# Reading a nanobody interface on a dioxygenase LigA domain protein

Target sequence: MSIVGLNHLARDLEHAAGLRERFDGAPDEVLAAYTLTADECDAVRQRDAAWLLAAGMNPVALRNLMVSLGVAHDAMYPDGLLDEAAPRRGGA

Starting nanobody sequence: EVQLVESGGGVVQPGGSLRLSCAASGFTLSDHPMYWYRQAAGIERELIASIYRAGSTYYVKSVKGRFTISRDNSENTMYLQMNSLRAEDTGLYYCAKRDSLTSPYPGKYLGWKVYWGQGTLVTVSS

Backbone model:
Amino acid sequence: MSIVGLNHLARDLEHAAGLRERFDGAPDEVLAAYTLTADECDAVRQRDAAWLLAAGMNPVALRNLMVSLGVAHDAMYPDGLLDEAAPRRGGA
Amino acid sequence: EVQLVESGGGVVQPGGSLRLSCAASGFTLSDHPMYWYRQAAGIERELIASIYRAGSTYYVKSVKGRFTISRDNSENTMYLQMNSLRAEDTGLYYCAKRDSLTSPYPGKYLGWKVYWGQGTLVTVSS
Repeated sequence: MSIVGLNHLARDLEHAAGLRERFDGAPDEVLAAYTLTADECDAVRQRDAAWLLAAGMNPVALRNLMVSLGVAHDAMYPDGLLDEAAPRRGGA
Repeated sequence: EVQLVESGGGVVQPGGSLRLSCAASGFTLSDHPMYWYRQAAGIERELIASIYRAGSTYYVKSVKGRFTISRDNSENTMYLQMNSLRAEDTGLYYCAKRDSLTSPYPGKYLGWKVYWGQGTLVTVSS
């Protein structure tokens, strides 16, 4: 499970000097430093908040990750993802 | 050159089924996250389903359990099987490939580029 890796990436993107710029220029190099699955790496590159939430990211950590990746608050998930994001295993 | 062509739309009665196809060229479909969107008249396009490179899928609540996304890598084609169709499923259906746009400045993400097909129309009416 790579949720620890996603949380570490989010923390480092927020706090480590120069890492956001490195991610913008060479995202695969930055992602390779974390134990992430291919789909998790893709979801980060895609800024895919809905996928990451469904995969189990804490909503606060996810919001911080999206901000660090340059996603405006009102563009993260226009359907109110953080208000009523459903786990994929919810009822029909 | 990335190109996507949707097909398989048509007119069906409520409760019916359709299978949509998305033929891709200019890239290997199974190497990328791929998405289905739909657009009803007067409404913004909405994401309805995705399939990622390793096969994980996501569905919005309104279609989960009724729609199934899949792909055939030998034909470089993605599918959307739509069952138990309802009138509110009426709209243009698009497949999409999304690439992120980057900024040379930290914290200044400009969004992502979306490659769209021309769409295929699904009409659910009795």

The target is an extradiol ring-cleavage dioxygenase LigAB LigA subunit domain-containing protein from Actinomycetes. Its site includes helical residues Asp39, Asp42, Arg45, Gln46 and Trp51, with Arg47 and Asp48 in a short loop. Asp24 and a second loop bearing Gly70 and Val71 extend this surface, which the binder meets with all three of its variable loops, CDR1, CDR2 and CDR3.

Every structure and binding outcome here is computed rather than measured. Numbering runs sequentially along each chain and follows no antibody scheme. Each trial modifies the running best, initially the starting nanobody, and is compared with it.

## Trial 1: S56I + Y109F

Binder Ser56 in CDR2 hydrogen-bonds to target Asp39 and Trp51, while Tyr109 in CDR3 rests against target Arg47, Gly70 and Val71. What happens when isoleucine and phenylalanine remove both hydroxyls?

Prediction: The pair is predicted to diminish binding greatly and is dropped. No reliable bound arrangement emerges. A branched hydrocarbon may fit poorly in serine's polar niche, but this trial cannot separate the replacements.

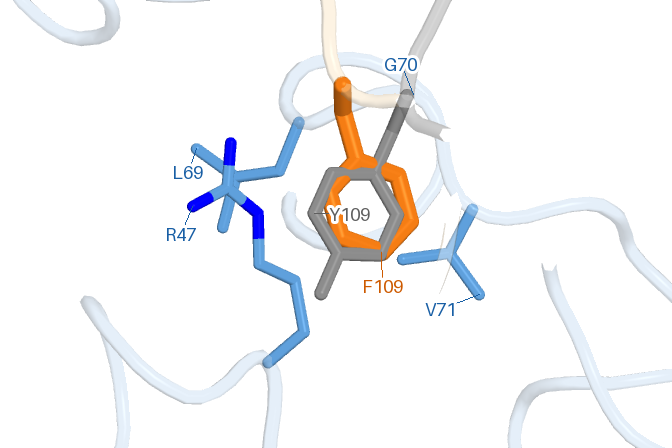
Y109F, with the old side chain gray, the new one orange, and target Arg47, Leu69, Gly70 and Val71 blue. Here and below, any dashes link polar atoms that lie close in one sampled model; the text follows the consensus of the predictions, so the two can differ.

## Trial 2: Y35T

In CDR1, binder Tyr35 hydrogen-bonds to target Gln46 and Asp48. Can threonine's hydroxyl stand in?

Prediction: Threonine is predicted to diminish binding, so tyrosine stays. The shorter side chain may not reach those partners, but the modelled complex is too uncertain to establish a cause.

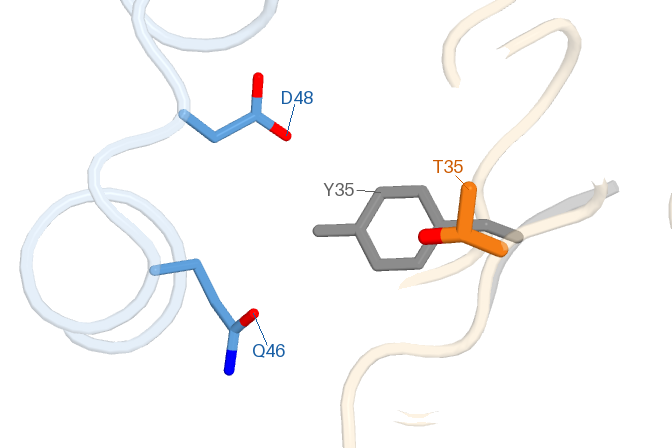
Y35T beside target Gln46 and Asp48.

## Trial 3: P106T

Binder Pro106 in CDR3 has no consistent contact with the target. Does a threonine here matter?

Prediction: This replacement is predicted to boost binding and joins the running best. Thr106 also lacks a steady partner, although binder Ser56 gains a backbone hydrogen bond to target Asp39. Local contacts do not explain the gain; perhaps removing proline's constraint lets the loop settle differently.

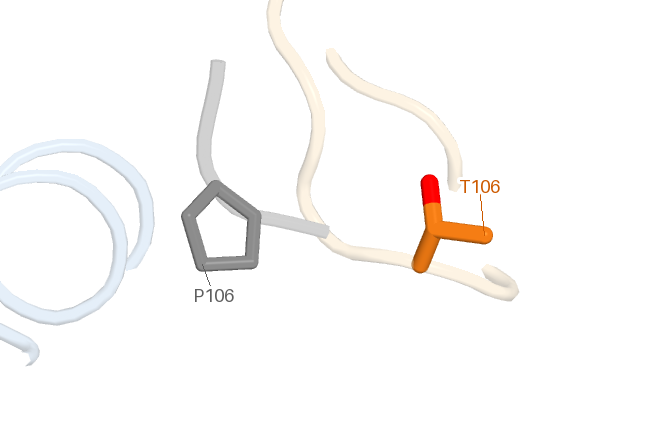
P106T, with the old binder overlaid on the new pose and no target residue near enough to draw.

## Trial 4: R53K + Y109F

Binder Arg53 in CDR2 forms a salt bridge with target Asp42 but lies near the target's positive Arg45. Binder Tyr109 touches target Arg47, Gly70 and Val71. How do lysine and phenylalanine compare?

Prediction: Together they are predicted to boost binding, and both are carried forward. Lys53 only grazes target Asp39 and Asp42, and Phe109 keeps target Arg47 and Val71. Binder Trp112 trades packing against target Gln46 for Val71, while CDR1 loses a contact with target Asp42 and a hydrogen bond to Gln46. Relief of charge repulsion may contribute, though neither replacement is tested alone.

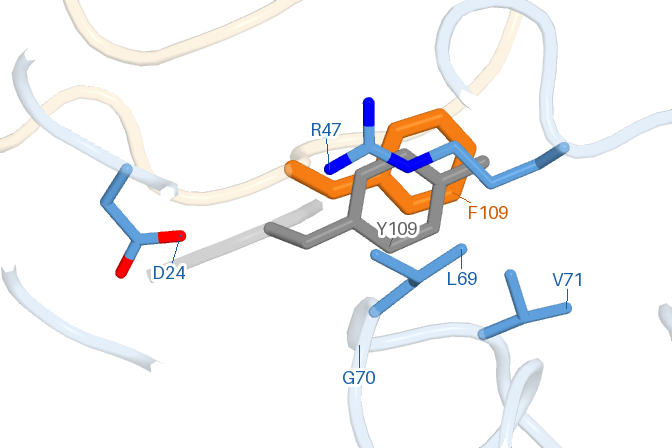
Y109F among target Asp24, Arg47, Leu69, Gly70 and Val71.

## Trial 5: S100V

Binder Ser100 in CDR3 hydrogen-bonds to the backbone of target Arg45. What follows from exchanging it for nonpolar valine?

Prediction: Valine is predicted to boost binding and is kept. It nestles against target Gln46, while binder Lys108 now reaches target Asp24 and binder Phe109 reaches target Gly70. The added packing plausibly outweighs a hydrogen bond that water could also supply.

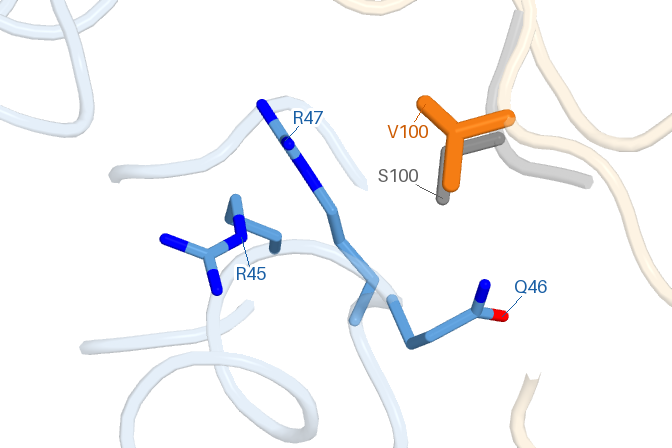
S100V next to target Arg45, Gln46 and Arg47.

## Trial 6: F109E

The ring of binder Phe109 lies against target Arg47, Gly70 and Val71. How does negatively charged glutamate fare near that arginine?

Prediction: Binding is predicted to diminish sharply, and phenylalanine remains. Glu109 finds no lasting partner. The binder shifts, bringing its Leu110 onto target Gly70 and its Tyr58 off target Trp51. This patch seems to need a broad nonpolar surface more than an opposite charge.

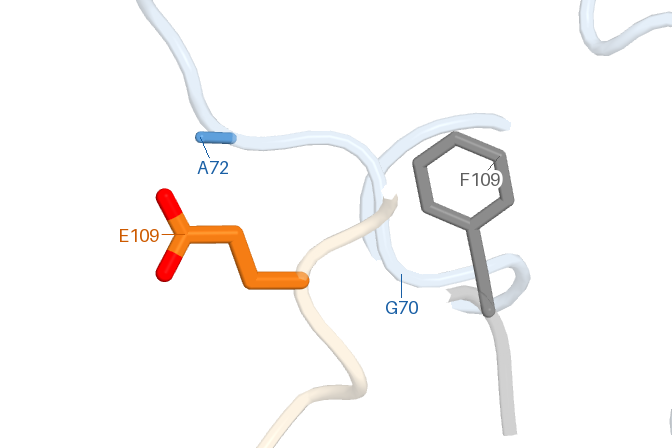
F109E near target Gly70 and Ala72, with the old binder overlaid on the new pose.

## Trial 7: W112D

Binder Trp112 in CDR3 covers target Arg47 and Val71 and hydrogen-bonds to the backbone of Gln46. What does a small, acidic aspartate do here?

Prediction: It is predicted to diminish binding and is set aside. Asp112 makes no stable contact, the binder moves, and its Lys108 leaves target Asp24. Aspartate probably cannot replace either the indole's wide face or its hydrogen-bond donor.

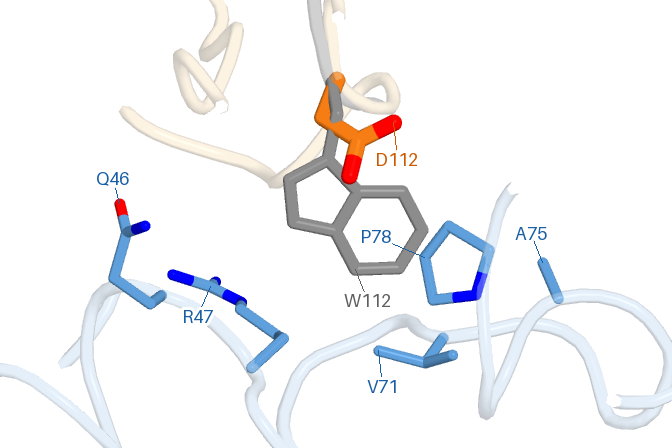
W112D with target Gln46, Arg47, Val71, Ala75 and Pro78.

## Trial 8: S56K

Binder Ser56 touches target Asp39 and Trp51, with both backbone and side-chain hydrogen bonds to Asp39. Does lysine suit this acidic neighbor?

Prediction: Despite the complementary charge, lysine is predicted to diminish binding, so serine stays. Lys56 preserves the packing and backbone bond but loses the side-chain bond without forming a salt bridge. Binder Lys108 also loses target Asp24. A short hydroxyl group is likely better placed for Asp39.

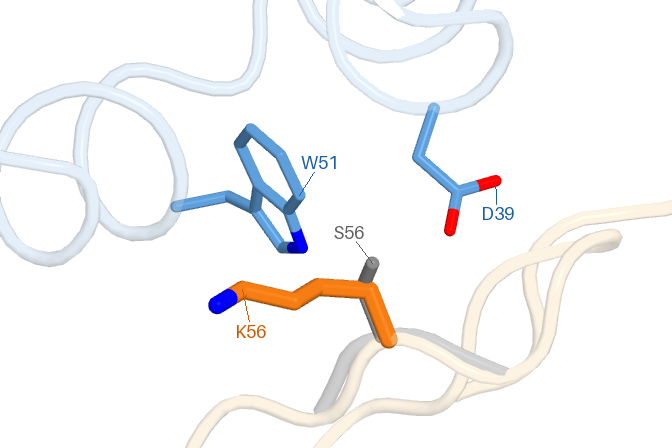
S56K beside target Asp39 and Trp51.

## Trial 9: V100I

Binder Val100 sits against target Gln46. What difference does isoleucine's extra carbon make?

Prediction: Binding is predicted to stay about the same, and valine is retained. Ile100 touches target Arg45 as well as Gln46, while binder Lys108 parts from target Asp24. Either branched hydrocarbon appears adequate.

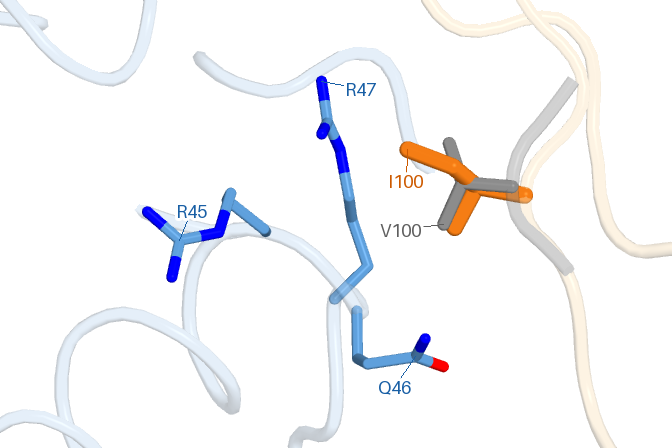
V100I alongside target Arg45, Gln46 and Arg47.

## Trial 10: Y52R + T106G

Binder Tyr52 in CDR2 contacts target Asp39, Asp42, Ala43, Asp48 and Trp51, hydrogen-bonding to Asp48. Binder Thr106 just brushes target Asp24 and Gly25. What do arginine and glycine bring?

Prediction: The combination is predicted to diminish binding and is not kept. Arg52 retains those neighbors and forms salt bridges with target Asp42 and Asp48; Gly106 remains peripheral. The binder shifts, however: its Lys53 nears target Arg45, its Arg98 loses a backbone hydrogen bond to target Gln46, and its Lys108 leaves target Asp24. These costs may outweigh the bridges, and either replacement could be responsible.

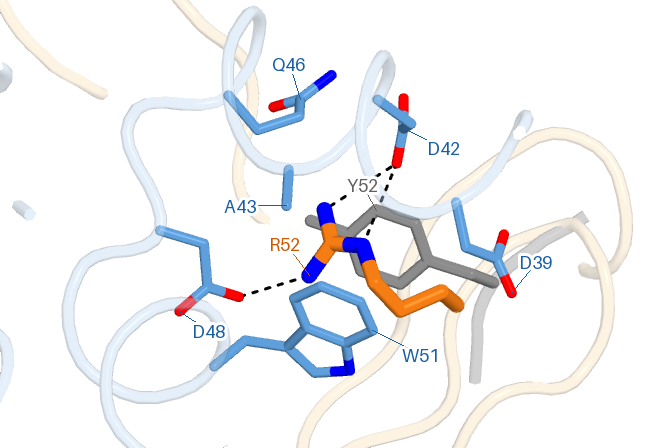
Y52R among target Asp39, Asp42, Ala43, Gln46, Asp48 and Trp51.

## Trial 11: K53N + V100D

Binder Lys53 lightly touches target Asp39 and Asp42, and binder Val100 leans on target Gln46. How does the interface respond to asparagine and aspartate?

Prediction: These replacements are predicted to diminish binding greatly, leaving the running best unchanged. Asn53 hydrogen-bonds to target Asp42 and Asp100 forms a salt bridge with target Arg47, but the displaced binder loses packing at target Trp51 and Asp24. The new polar pairs may not repay the cost of shedding water, though each replacement's share is unknown.

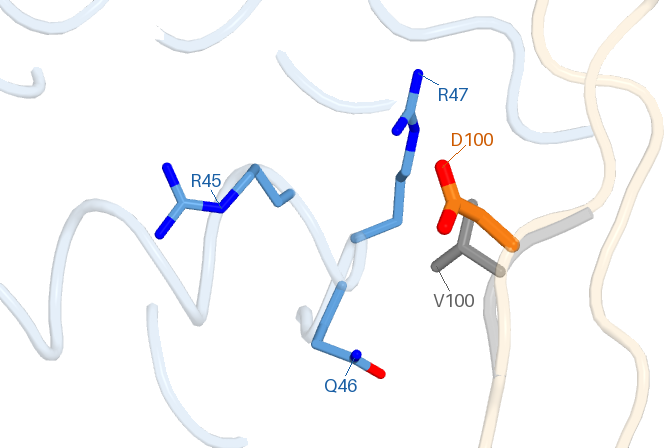
V100D near target Arg45, Gln46 and Arg47.

## Trial 12: Y35N

Binder Tyr35 now hydrogen-bonds only to target Asp48. What happens with asparagine in its place?

Prediction: Predicted binding is essentially unchanged, and tyrosine stays. Asn35 has no regular partner. As the binder shifts, its Arg98 exchanges a backbone hydrogen bond for side-chain bonds to the backbone of target Gln46 and Arg47, which may compensate. Threonine's poorer result comes from an earlier design, so the difference could reflect either the side chain or its surroundings.

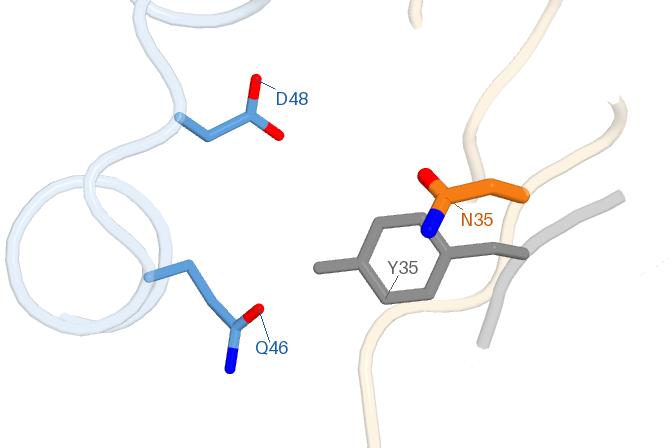
Y35N with target Gln46 and Asp48.

## Trial 13: Y58W + T106L

Binder Tyr58 in CDR2 lies across target Ala50, Trp51 and Ala54, while binder Thr106 skims target Asp24 and Gly25. How do the larger tryptophan and leucine fit?

Prediction: Jointly they are predicted to diminish binding, and neither is adopted. Trp58 hydrogen-bonds to the backbone of target Ala50 and still touches Trp51, but loses Ala54. Leu106 holds no contact. The binder moves, placing its Lys53 near target Arg45. Added bulk at either position might disturb the fit.

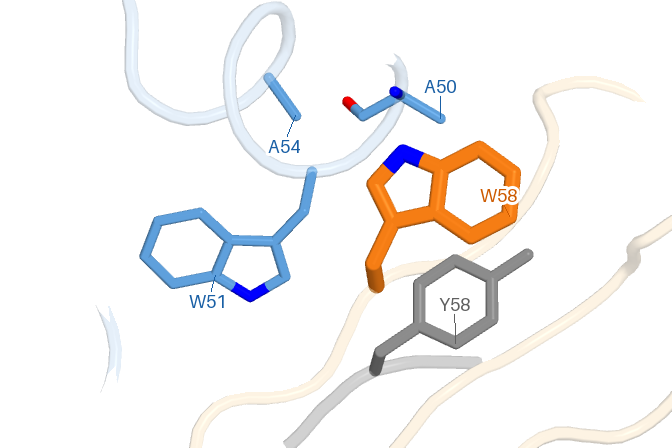
Y58W against target Ala50, Trp51 and Ala54.

## Trial 14: Y52R + V100H

Binder Tyr52 sits among target Asp39, Asp42, Ala43, Asp48 and Trp51, and binder Val100 meets target Gln46. What results from pairing arginine with histidine?

Prediction: Binding is predicted to diminish, so the running best stands. Arg52 again forms salt bridges with target Asp42 and Asp48, His100 hydrogen-bonds to target Gln46, and binder Arg98 pairs with target Asp48. Yet the binder shifts, with the same losses and like-charge approach as in trial 10. That repetition suggests arginine is involved, without isolating it.

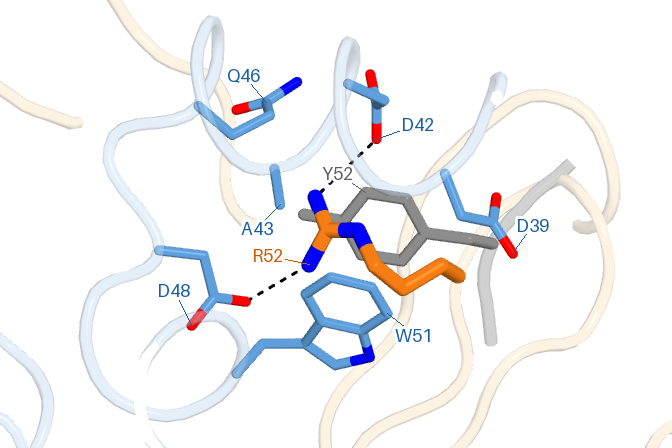
Y52R surrounded by target Asp39, Asp42, Ala43, Gln46, Asp48 and Trp51.

## Trial 15: G55N + W112E

Binder Gly55 in CDR2 hardly reaches target Asp39, whereas binder Trp112 engages target Gln46, Arg47 and Val71. What is the effect of asparagine and glutamate?

Prediction: This pair is predicted to diminish binding severely and is discarded. No dependable complex is available to inspect. Losing the indole is a plausible cause, given W112D, but replacing flexible glycine could contribute too.

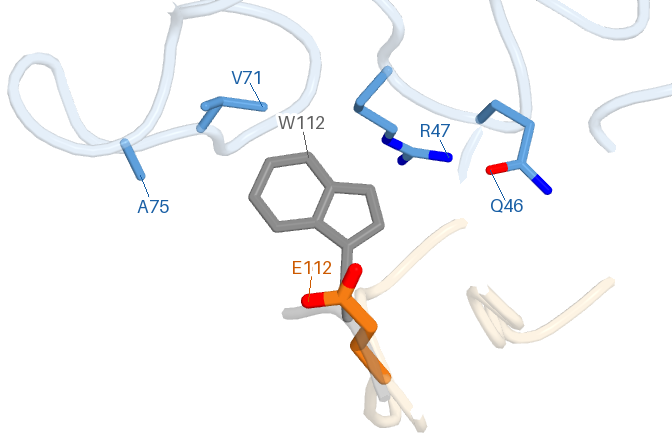
W112E near target Gln46, Arg47, Val71 and Ala75, with the variant overlaid on the earlier design's pose.

## Trial 16: Y52M

Binder Tyr52 combines packing against the target's acidic patch and Trp51 with a hydrogen bond to Asp48. Can flexible methionine do the same job?

Prediction: Methionine is predicted to diminish binding, and tyrosine is retained. Met52 touches target Asp39, Asp42, Ala43 and Trp51 but loses Asp48. In the shifted complex, binder Lys53 approaches target Arg45 and binder Arg98 loses its backbone bond to target Gln46. As the arginine variants also hint, a rigid ring with a hydroxyl may help hold the binder in position.

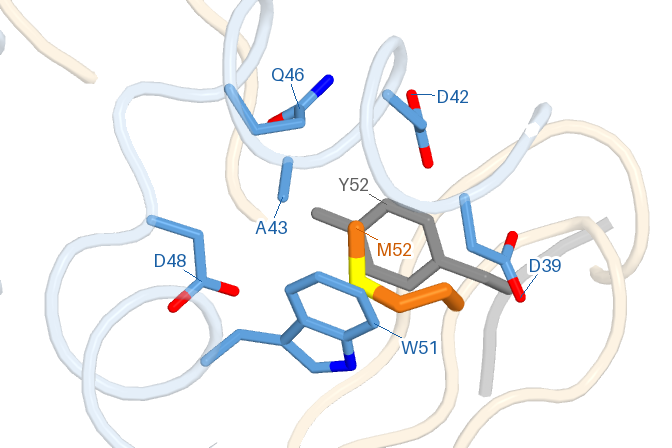
Y52M amid target Asp39, Asp42, Ala43, Gln46, Asp48 and Trp51.

## The resulting design and what this target wants

The overall best carries R53K + S100V + P106T + Y109F, which together are predicted to boost binding greatly over the start. Its interface is modelled with confidence.

Final sequence: EVQLVESGGGVVQPGGSLRLSCAASGFTLSDHPMYWYRQAAGIERELIASIYKAGSTYYVKSVKGRFTISRDNSENTMYLQMNSLRAEDTGLYYCAKRDVLTSPYTGKFLGWKVYWGQGTLVTVSS

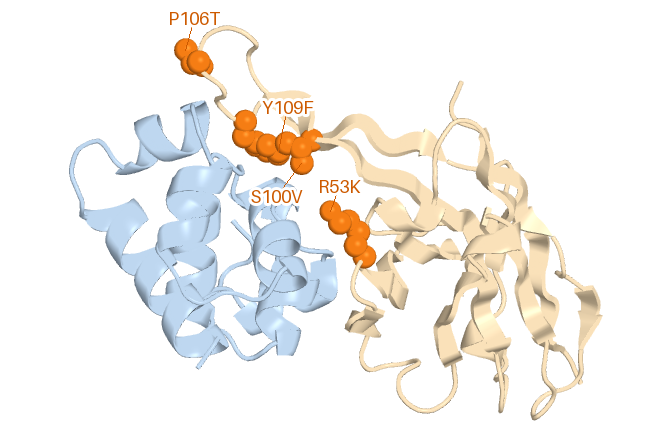
The whole final complex, with the target pale blue, the binder pale orange, and side chains that differ from the start as orange spheres.

In CDR2, the predictions favor tyrosine at binder position 52, spanning the acidic patch and bonding to target Asp48, and a small serine at 56 bonding to target Asp39. Binder Tyr58 covers target Ala50, Trp51 and Ala54, although the evidence for it, and for lysine at 53, comes only from paired replacements.

In CDR3, they favor aromatic side chains at 109 and 112 against target Arg47 and Val71, and valine or isoleucine at 100 against target Gln46. Threonine is preferred to proline at 106 despite having little contact. In CDR1, position 35 tolerates asparagine in the final design, while threonine is disfavored in the starting one.

The predictions argue against acids at binder positions 109 and 112, lysine at 56, and giving up the ring at 52. Although this site is rich in charges, every variant that gains a salt bridge also shifts the binder and is predicted to bind more weakly. Close packing and well-placed neutral hydrogen bonds are the favored way to meet this surface.